Reshaping a minibinder along the last strand of Protein U

A tyrosine closes the chain of Protein U from Rhodanobacteraceae, at the tip of its last strand. The starting design, a 77-residue minibinder, lays its own first strand alongside that one, pairing backbone with backbone. No binding measurements enter this account; every structure and effect is predicted.

Target sequence: MNIFSRTSIMAGLALALGYSGIAGADTVTSSFQVRMTVQKACDVTTTAPTDLDFGAHASLATAITGLSTITVTCTPGSPYTVGLGAGLHAATPGDVATRRMSDGASHFVPYQLYQDVGHTTPWGETIGTDTFAATGTGSAQAASVYGLVPSANANAGAYTDTIAVTVTY

Starting binder sequence: MKKLIVLLNYFISDGRSSMFDLVSEESDSEEVMERRVRAVIEQNEEKGYRFLSADRKDVELNGRKFRQLILKFEKED

Modelled complex:
Amino acid sequence: MNIFSRTSIMAGLALALGYSGIAGADTVTSSFQVRMTVQKACDVTTTAPTDLDFGAHASLATAITGLSTITVTCTPGSPYTVGLGAGLHAATPGDVATRRMSDGASHFVPYQLYQDVGHTTPWGETIGTDTFAATGTGSAQAASVYGLVPSANANAGAYTDTIAVTVTY
Amino acid sequence: MKKLIVLLNYFISDGRSSMFDLVSEESDSEEVMERRVRAVIEQNEEKGYRFLSADRKDVELNGRKFRQLILKFEKED
Repeated sequence: MNIFSRTSIMAGLALALGYSGIAGADTVTSSFQVRMTVQKACDVTTTAPTDLDFGAHASLATAITGLSTITVTCTPGSPYTVGLGAGLHAATPGDVATRRMSDGASHFVPYQLYQDVGHTTPWGETIGTDTFAATGTGSAQAASVYGLVPSANANAGAYTDTIAVTVTY
Repeated sequence: MKKLIVLLNYFISDGRSSMFDLVSEESDSEEVMERRVRAVIEQNEEKGYRFLSADRKDVELNGRKFRQLILKFEKED
């Protein structure tokens, strides 16, 4: 039996470990999860699309231009497209290449809608082909619609059409 | 999930009365509008979209009044 060395060593070692630092108050902690899902959203209605008004022109006028604006707000980072329909009076129904305005008396003025001021990029309704594509920022994004009437050689009168605006996101 | 918003704008013009007949733009617009809405719904349902809602909003811009029809659809990717 070796009673005097073991007891002293154990006591000294316990004191050395017990003073490595001051612990703060004892605390008990727990947690709960907070969660949310943000879904993609777009709005095209807060700022309505403007009318595209070509104005008044003589029947011999050519290369008449017009401008309108579509305002879209989509979730940041969300891809979206804007399609423009063929209107109510297309020579081939549903064919955006055949858009026409009508006077309501079977007279027509052909026109087109473009994504660019140079009238080189058509604006239609086929995703991957002729729609306008953008990425949402969470803020209003304005897109200009560039109209062209190649020739106003038609009966005198007022000509109109209505274009559906389709946002896909 | 793909989502679709179709915006149809119809004039609420200041209809001009004539001696013969005033085609009430409100009345004719309602009938034409209903036919077009049905067609748009059917066309998009044929593409696999589910119709969710139709909303109506009267808007004035630059002194012109028009009615927006706002059609919403969804489709699984």

Each trial mutates the parent sequence, meaning the best binder so far. Mutations, and the old residues they replace, always belong to the binder.

The first trial combines K3E, I5W and R36I. Lys3 hydrogen-bonds to the backbones of target Lys40 and Tyr169, Ile5 rests against target Cys42 and Tyr169, and Arg36 touches target Leu88. The binder bearing these mutations is predicted to underperform the parent by far. No reliable pose emerges. Tryptophan may be too bulky for the slot at position 5, though either companion could be responsible.

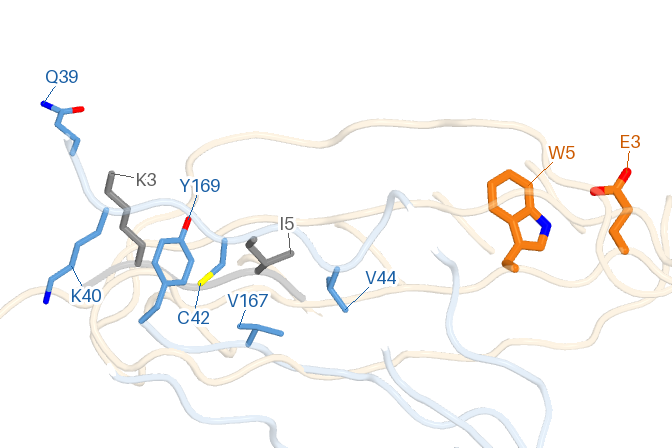
I5W and K3E, overlaid on the parent's pose near target Lys40, Cys42 and Tyr169, with old side chains gray, new ones orange and target residues blue. The close-ups each come from a single predicted structure, whose polar contacts are dashed; the text goes by what most predictions agree on, which may be fewer bonds.

I5H and V6L come next. Ile5 pairs its backbone with target Val167, and Val6 lies against target Thr166. This variant may well bind much less tightly than the parent, and its placement is uncertain. Both old residues are beta-branched, a shape that favors strands, so losing them could loosen the pairing.

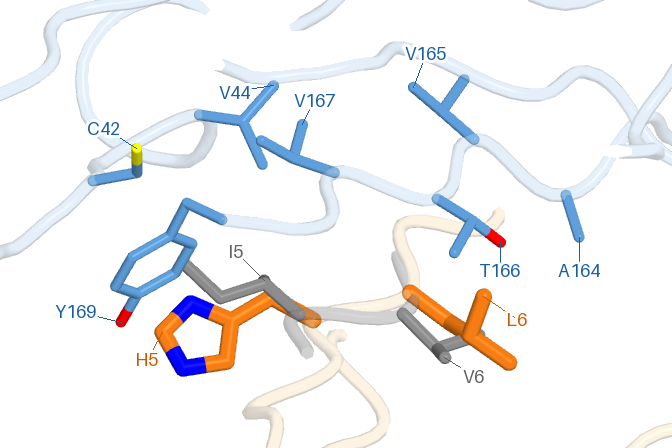
I5H and V6L beside target Cys42, Thr166, Val167 and Tyr169.

R16G and F66Y alter a loop and the third strand, where neither old residue holds a steady target contact. The predicted effect is a large improvement, and this becomes the parent. Tyr66 packs against target Asp51 and hydrogen-bonds to it, while binder Leu61 leaves target Thr50. A hydroxyl meeting a carboxylate is a plausible explanation, although Gly16, still without a steady contact, might help its loop turn.

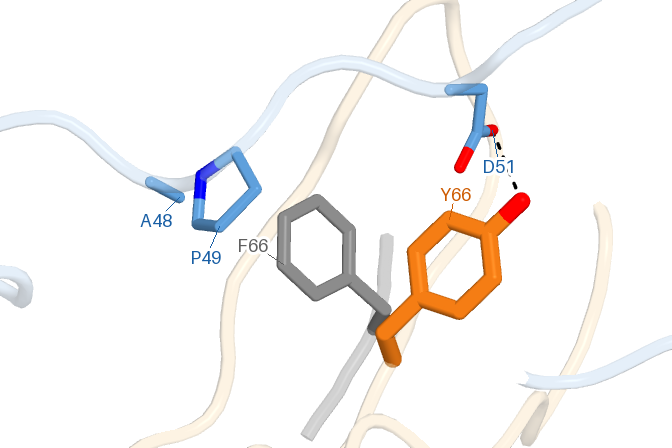
F66Y near target Ala48, Pro49 and Asp51.

The next trial brings M1Q, I5M, L8F and R36L. Met1 grazes target Lys40 and Tyr169, Ile5 sits by target Cys42, Leu8 meets target Ala164, and Arg36 meets target Leu88. The resulting binder is expected to fall far short of the parent. The model cannot place it confidently. Flexible methionine or bulky phenylalanine could disturb the paired strand, but the four effects cannot be separated.

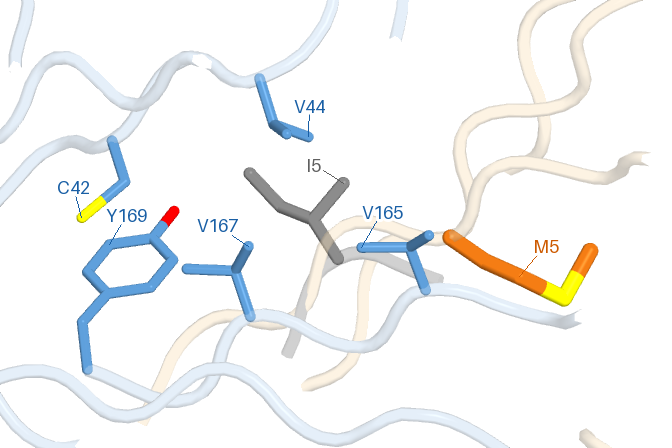
I5M, overlaid on the parent's pose among target Cys42, Val167 and Tyr169.

I5T, R36Y and Y49W follow. Ile5 and Arg36 retain their original partners, and Tyr49 only brushes target Thr168. This variant is predicted to bind more tightly than the parent and replaces it. Thr5 keeps the backbone bond to target Val167 but gives up the side-chain packing. Tyr36 covers target Gly87 and Leu88, and Trp49 settles against target Thr168. Binder Tyr10 and Asp28 also gain contacts, while Lys57 loses its bond to target Thr45. The broader aromatic surfaces probably outweigh the losses.

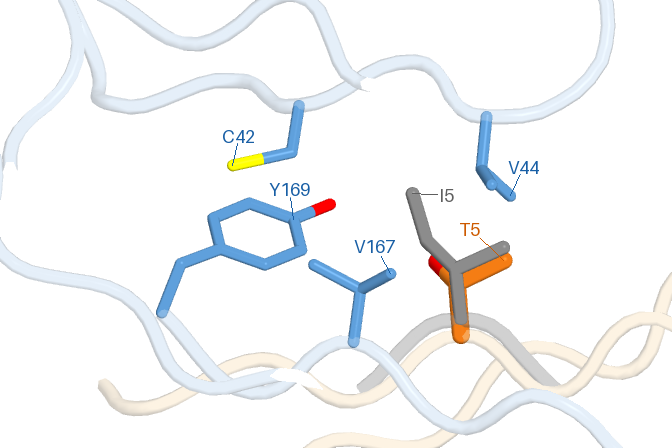
I5T beside target Cys42, Val167 and Tyr169.

T5I restores isoleucine, together with S17D. Thr5 offers only its backbone bond, and Ser17 has no lasting target contact. The computed result is a probable wash, so the parent stays. Ile5 regains target Cys42 and Tyr169, Asp17 finds no partner, and binder Lys3 loses its bond to target Lys40. Either beta-branched residue seems acceptable at position 5.

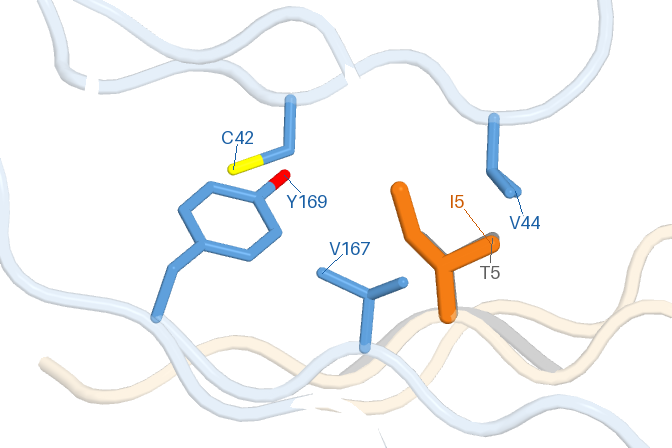
T5I near target Cys42, Val44 and Tyr169.

Y10F and G15P change a residue resting on target Thr162 and a loop glycine with no steady contact. This binder is predicted to perform like the parent, which is retained. Phe10 keeps the packing, suggesting that the hydroxyl is dispensable, and Pro15 adds no contact. Binder Asp28 trades target Leu88 and His89 for a hydrogen bond to target Thr162.

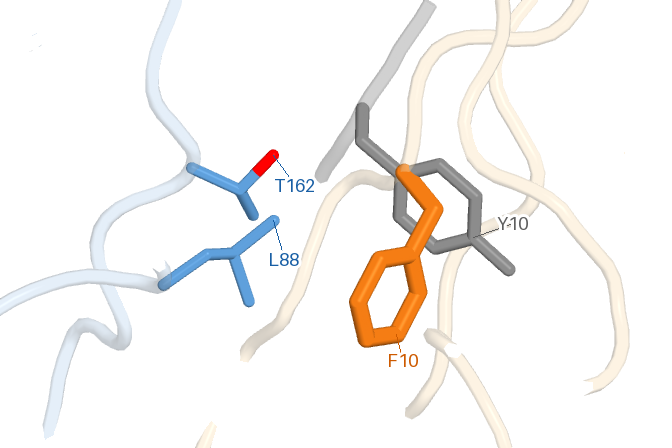
Y10F near target Leu88 and Thr162.

Another trial joins L7Y, S24A, E26R and Y36W. Leu7 nestles against target Val44 and Pro49, Ser24 has no steady partner, the Glu26 backbone bonds to target Thr160, and Tyr36 covers target Gly87 and Leu88. The modelled variant may well bind far more weakly than the parent. Its pose shifts. Tyr7 bonds to the backbone of target Val44 but leaves Pro49, Arg26 loses target Thr160, and Trp36 exchanges target Gly87 for Ala164. Binder Asp28 and Val32 come away from target Leu88. The larger rings may push the binder out of its seat, at a cost that one new hydrogen bond cannot repay.

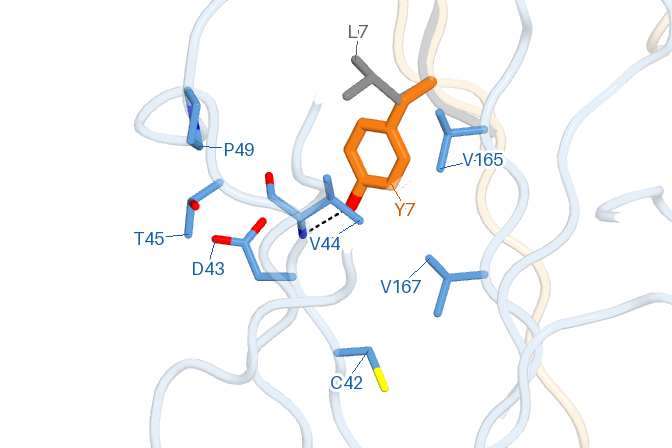
L7Y among target Val44, Thr45 and Pro49.

L4Q, Y36F and R64H replace residues that touch target Thr166, cover target Gly87 and Leu88, and skim target Asp51, respectively. The prediction is little net change, and the parent stands. Gln4 hydrogen-bonds to target Thr168, Phe36 keeps its patch and adds target Thr162, and His64 has no steady contact. Binder Lys3 and Asp28 each lose a hydrogen bond, perhaps offsetting the gains. At position 36, the ring appears to matter more than the hydroxyl.

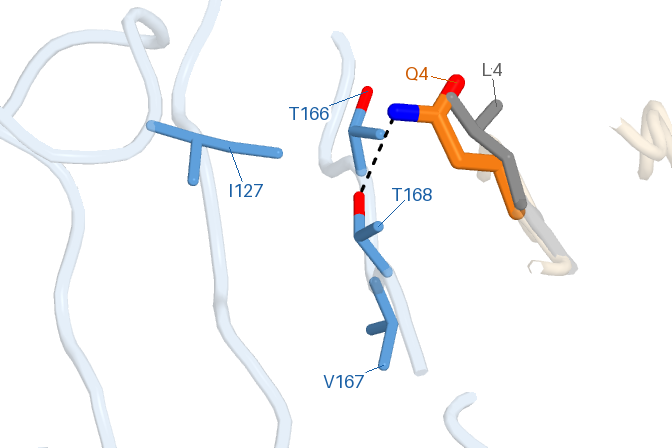
L4Q beside target Thr166, Val167 and Thr168.

K3V and Y36I replace the lysine lying along target Tyr169 and the ring over target Leu88. The binder bearing both is predicted to do far worse than the parent, with no dependable pose. Valine may be too short to cover the terminal tyrosine, and isoleucine lacks a flat face for the loop. Either could explain the drop.

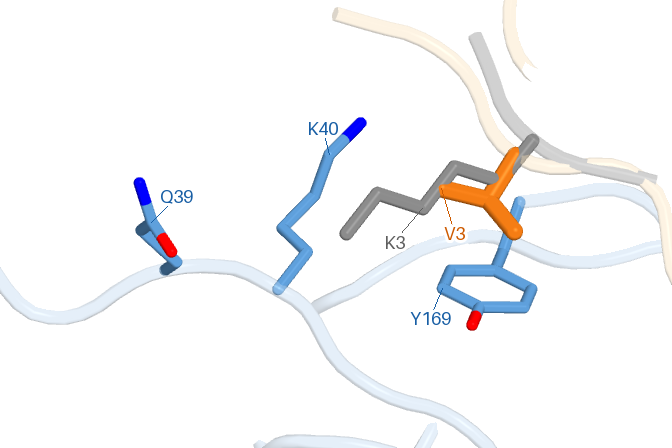
K3V near target Gln39, Lys40 and Tyr169.

V6Y, Y10T, M33F and Y66H arrive together. Val6 touches target Thr166, Tyr10 and Met33 touch target Thr162, and Tyr66 bonds to target Asp51. Much weaker binding than the parent's is predicted. No pose is convincing. Crowding at position 6, reshaped packing around target Thr162 and the shorter reach of His66 are all possible causes.

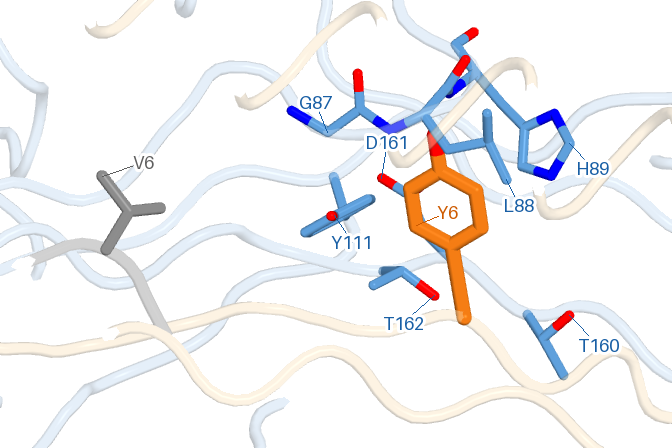
The variant carrying V6Y, overlaid on the parent's pose, with target Leu88, His89 and Thr162.

Next are T5P, E26Y and D28L. Thr5 and Glu26 bond through their backbones to target Val167 and Thr160, while Asp28 touches target Leu88 and bonds to target His89. The expected effect is severe impairment, and the binder finds no trustworthy position. Proline lacks the amide hydrogen used in strand pairing, making it a likely culprit, though Leu28 also gives up a polar group.

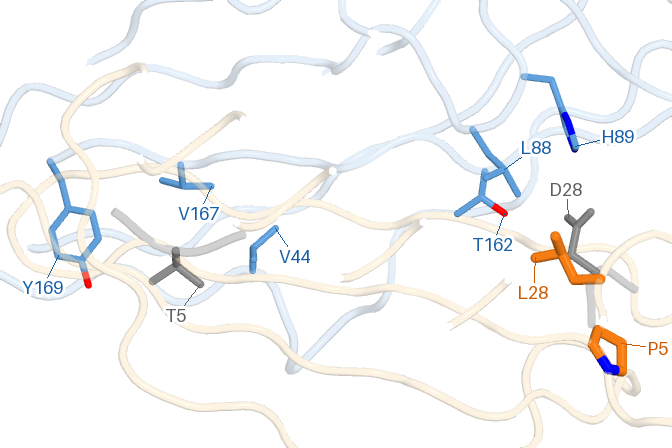
T5P and D28L, overlaid on the parent's pose near target Leu88, His89 and Val167.

L4A and N62E now accompany T5I and S17D. Leu4 lies on target Thr166, Thr5 pairs with target Val167, and neither Ser17 nor Asn62 has a steady partner. This binder is predicted to outperform the parent and takes its place. Ala4 only grazes the target strand, Ile5 packs against target Tyr169, the two acidic residues make no steady contact, and binder Lys3 loses target Lys40. Since T5I and S17D were neutral as a pair, L4A or N62E probably contributes, but the contacts do not explain how.

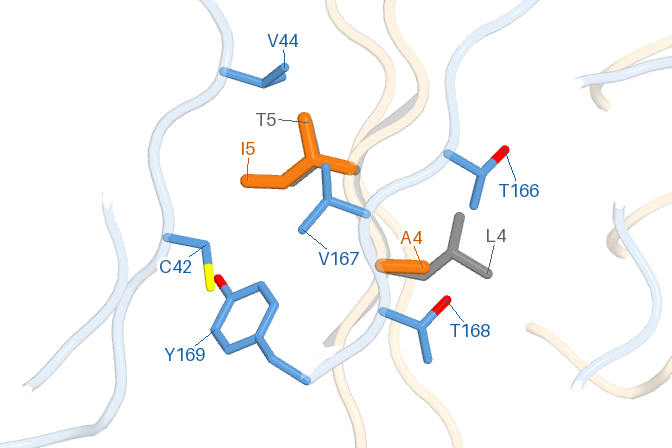
T5I and L4A along target Thr166, Val167, Thr168 and Tyr169.

V6F, L7R and M33L alter the residues facing target Thr166, target Val44 and Pro49, and target Thr162, respectively. This variant may well bind far less tightly than the parent, and its modelled pose is unreliable. Arg7 would bring a charge into a nonpolar patch, and Phe6 could crowd the strand, though neither is tested alone.

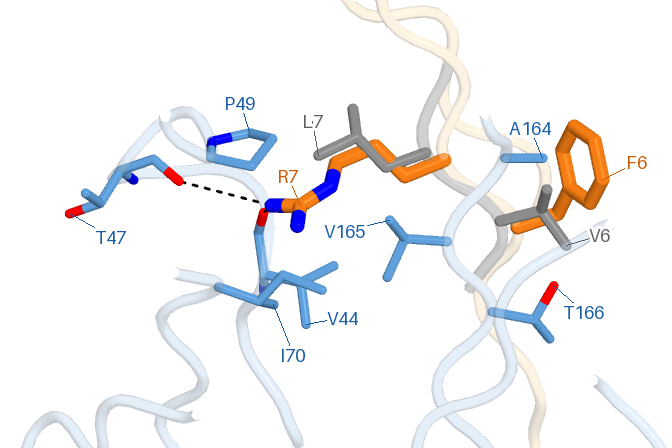
L7R and V6F near target Val44, Pro49 and Thr166.

K2W, K47R and I70H form another set. Lys2 and Lys47 just brush target Tyr169 and Glu125, while Ile70 rests on target Thr45. The prediction is a large impairment, with a shifted pose. Trp2 packs against target Tyr169, His70 still meets target Thr45, and Arg47 has no steady contact. These contacts hardly explain the loss, though a polar histidine may fit poorly where isoleucine sat.

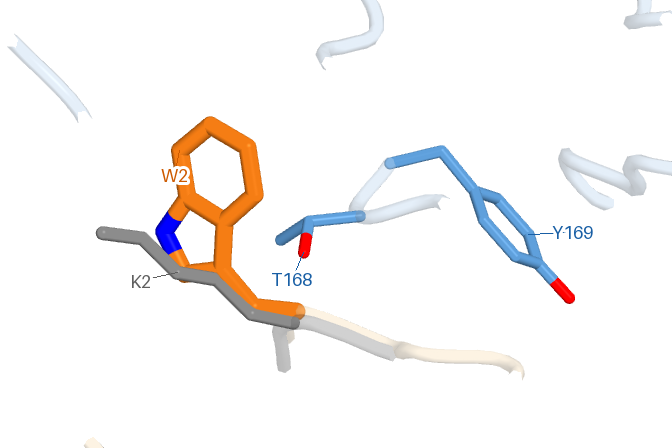
K2W beside target Thr168 and Tyr169.

The best design overall carries L4A, R16G, S17D, R36Y, Y49W, N62E and F66Y, with isoleucine back at position 5. It is predicted to be far better than the start, with a confidently modelled interface.

Final binder sequence: MKKAIVLLNYFISDGGDSMFDLVSEESDSEEVMERYVRAVIEQNEEKGWRFLSADRKDVELEGRKYRQLILKFEKED

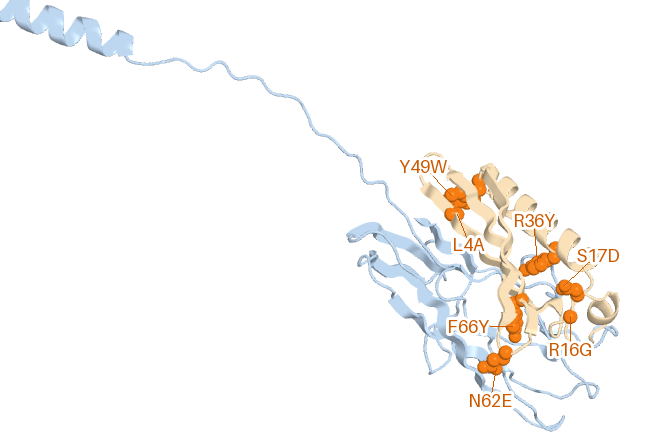
The final complex, with the target pale blue, the binder pale orange and side chains that differ from the start as orange spheres.

The predictions favor a binder whose positions 3, 5 and 7 pair with the backbones of target Tyr169, Val167 and Val165. That strand does best with a long lysine at 3, isoleucine or threonine at 5, valine at 6 and leucine at 7, against target Val44 and Pro49. Position 4 tolerates small or polar side chains. Around the strand, the models favor tyrosine or phenylalanine at 36 over target Gly87 and Leu88, tryptophan at 49 against target Thr168, and tyrosine at 66 reaching target Asp51. They argue against proline or added bulk at positions 5 to 8, charge at 7, and aliphatic residues or tryptophan at 36, although each warning comes from mutations tested in combination.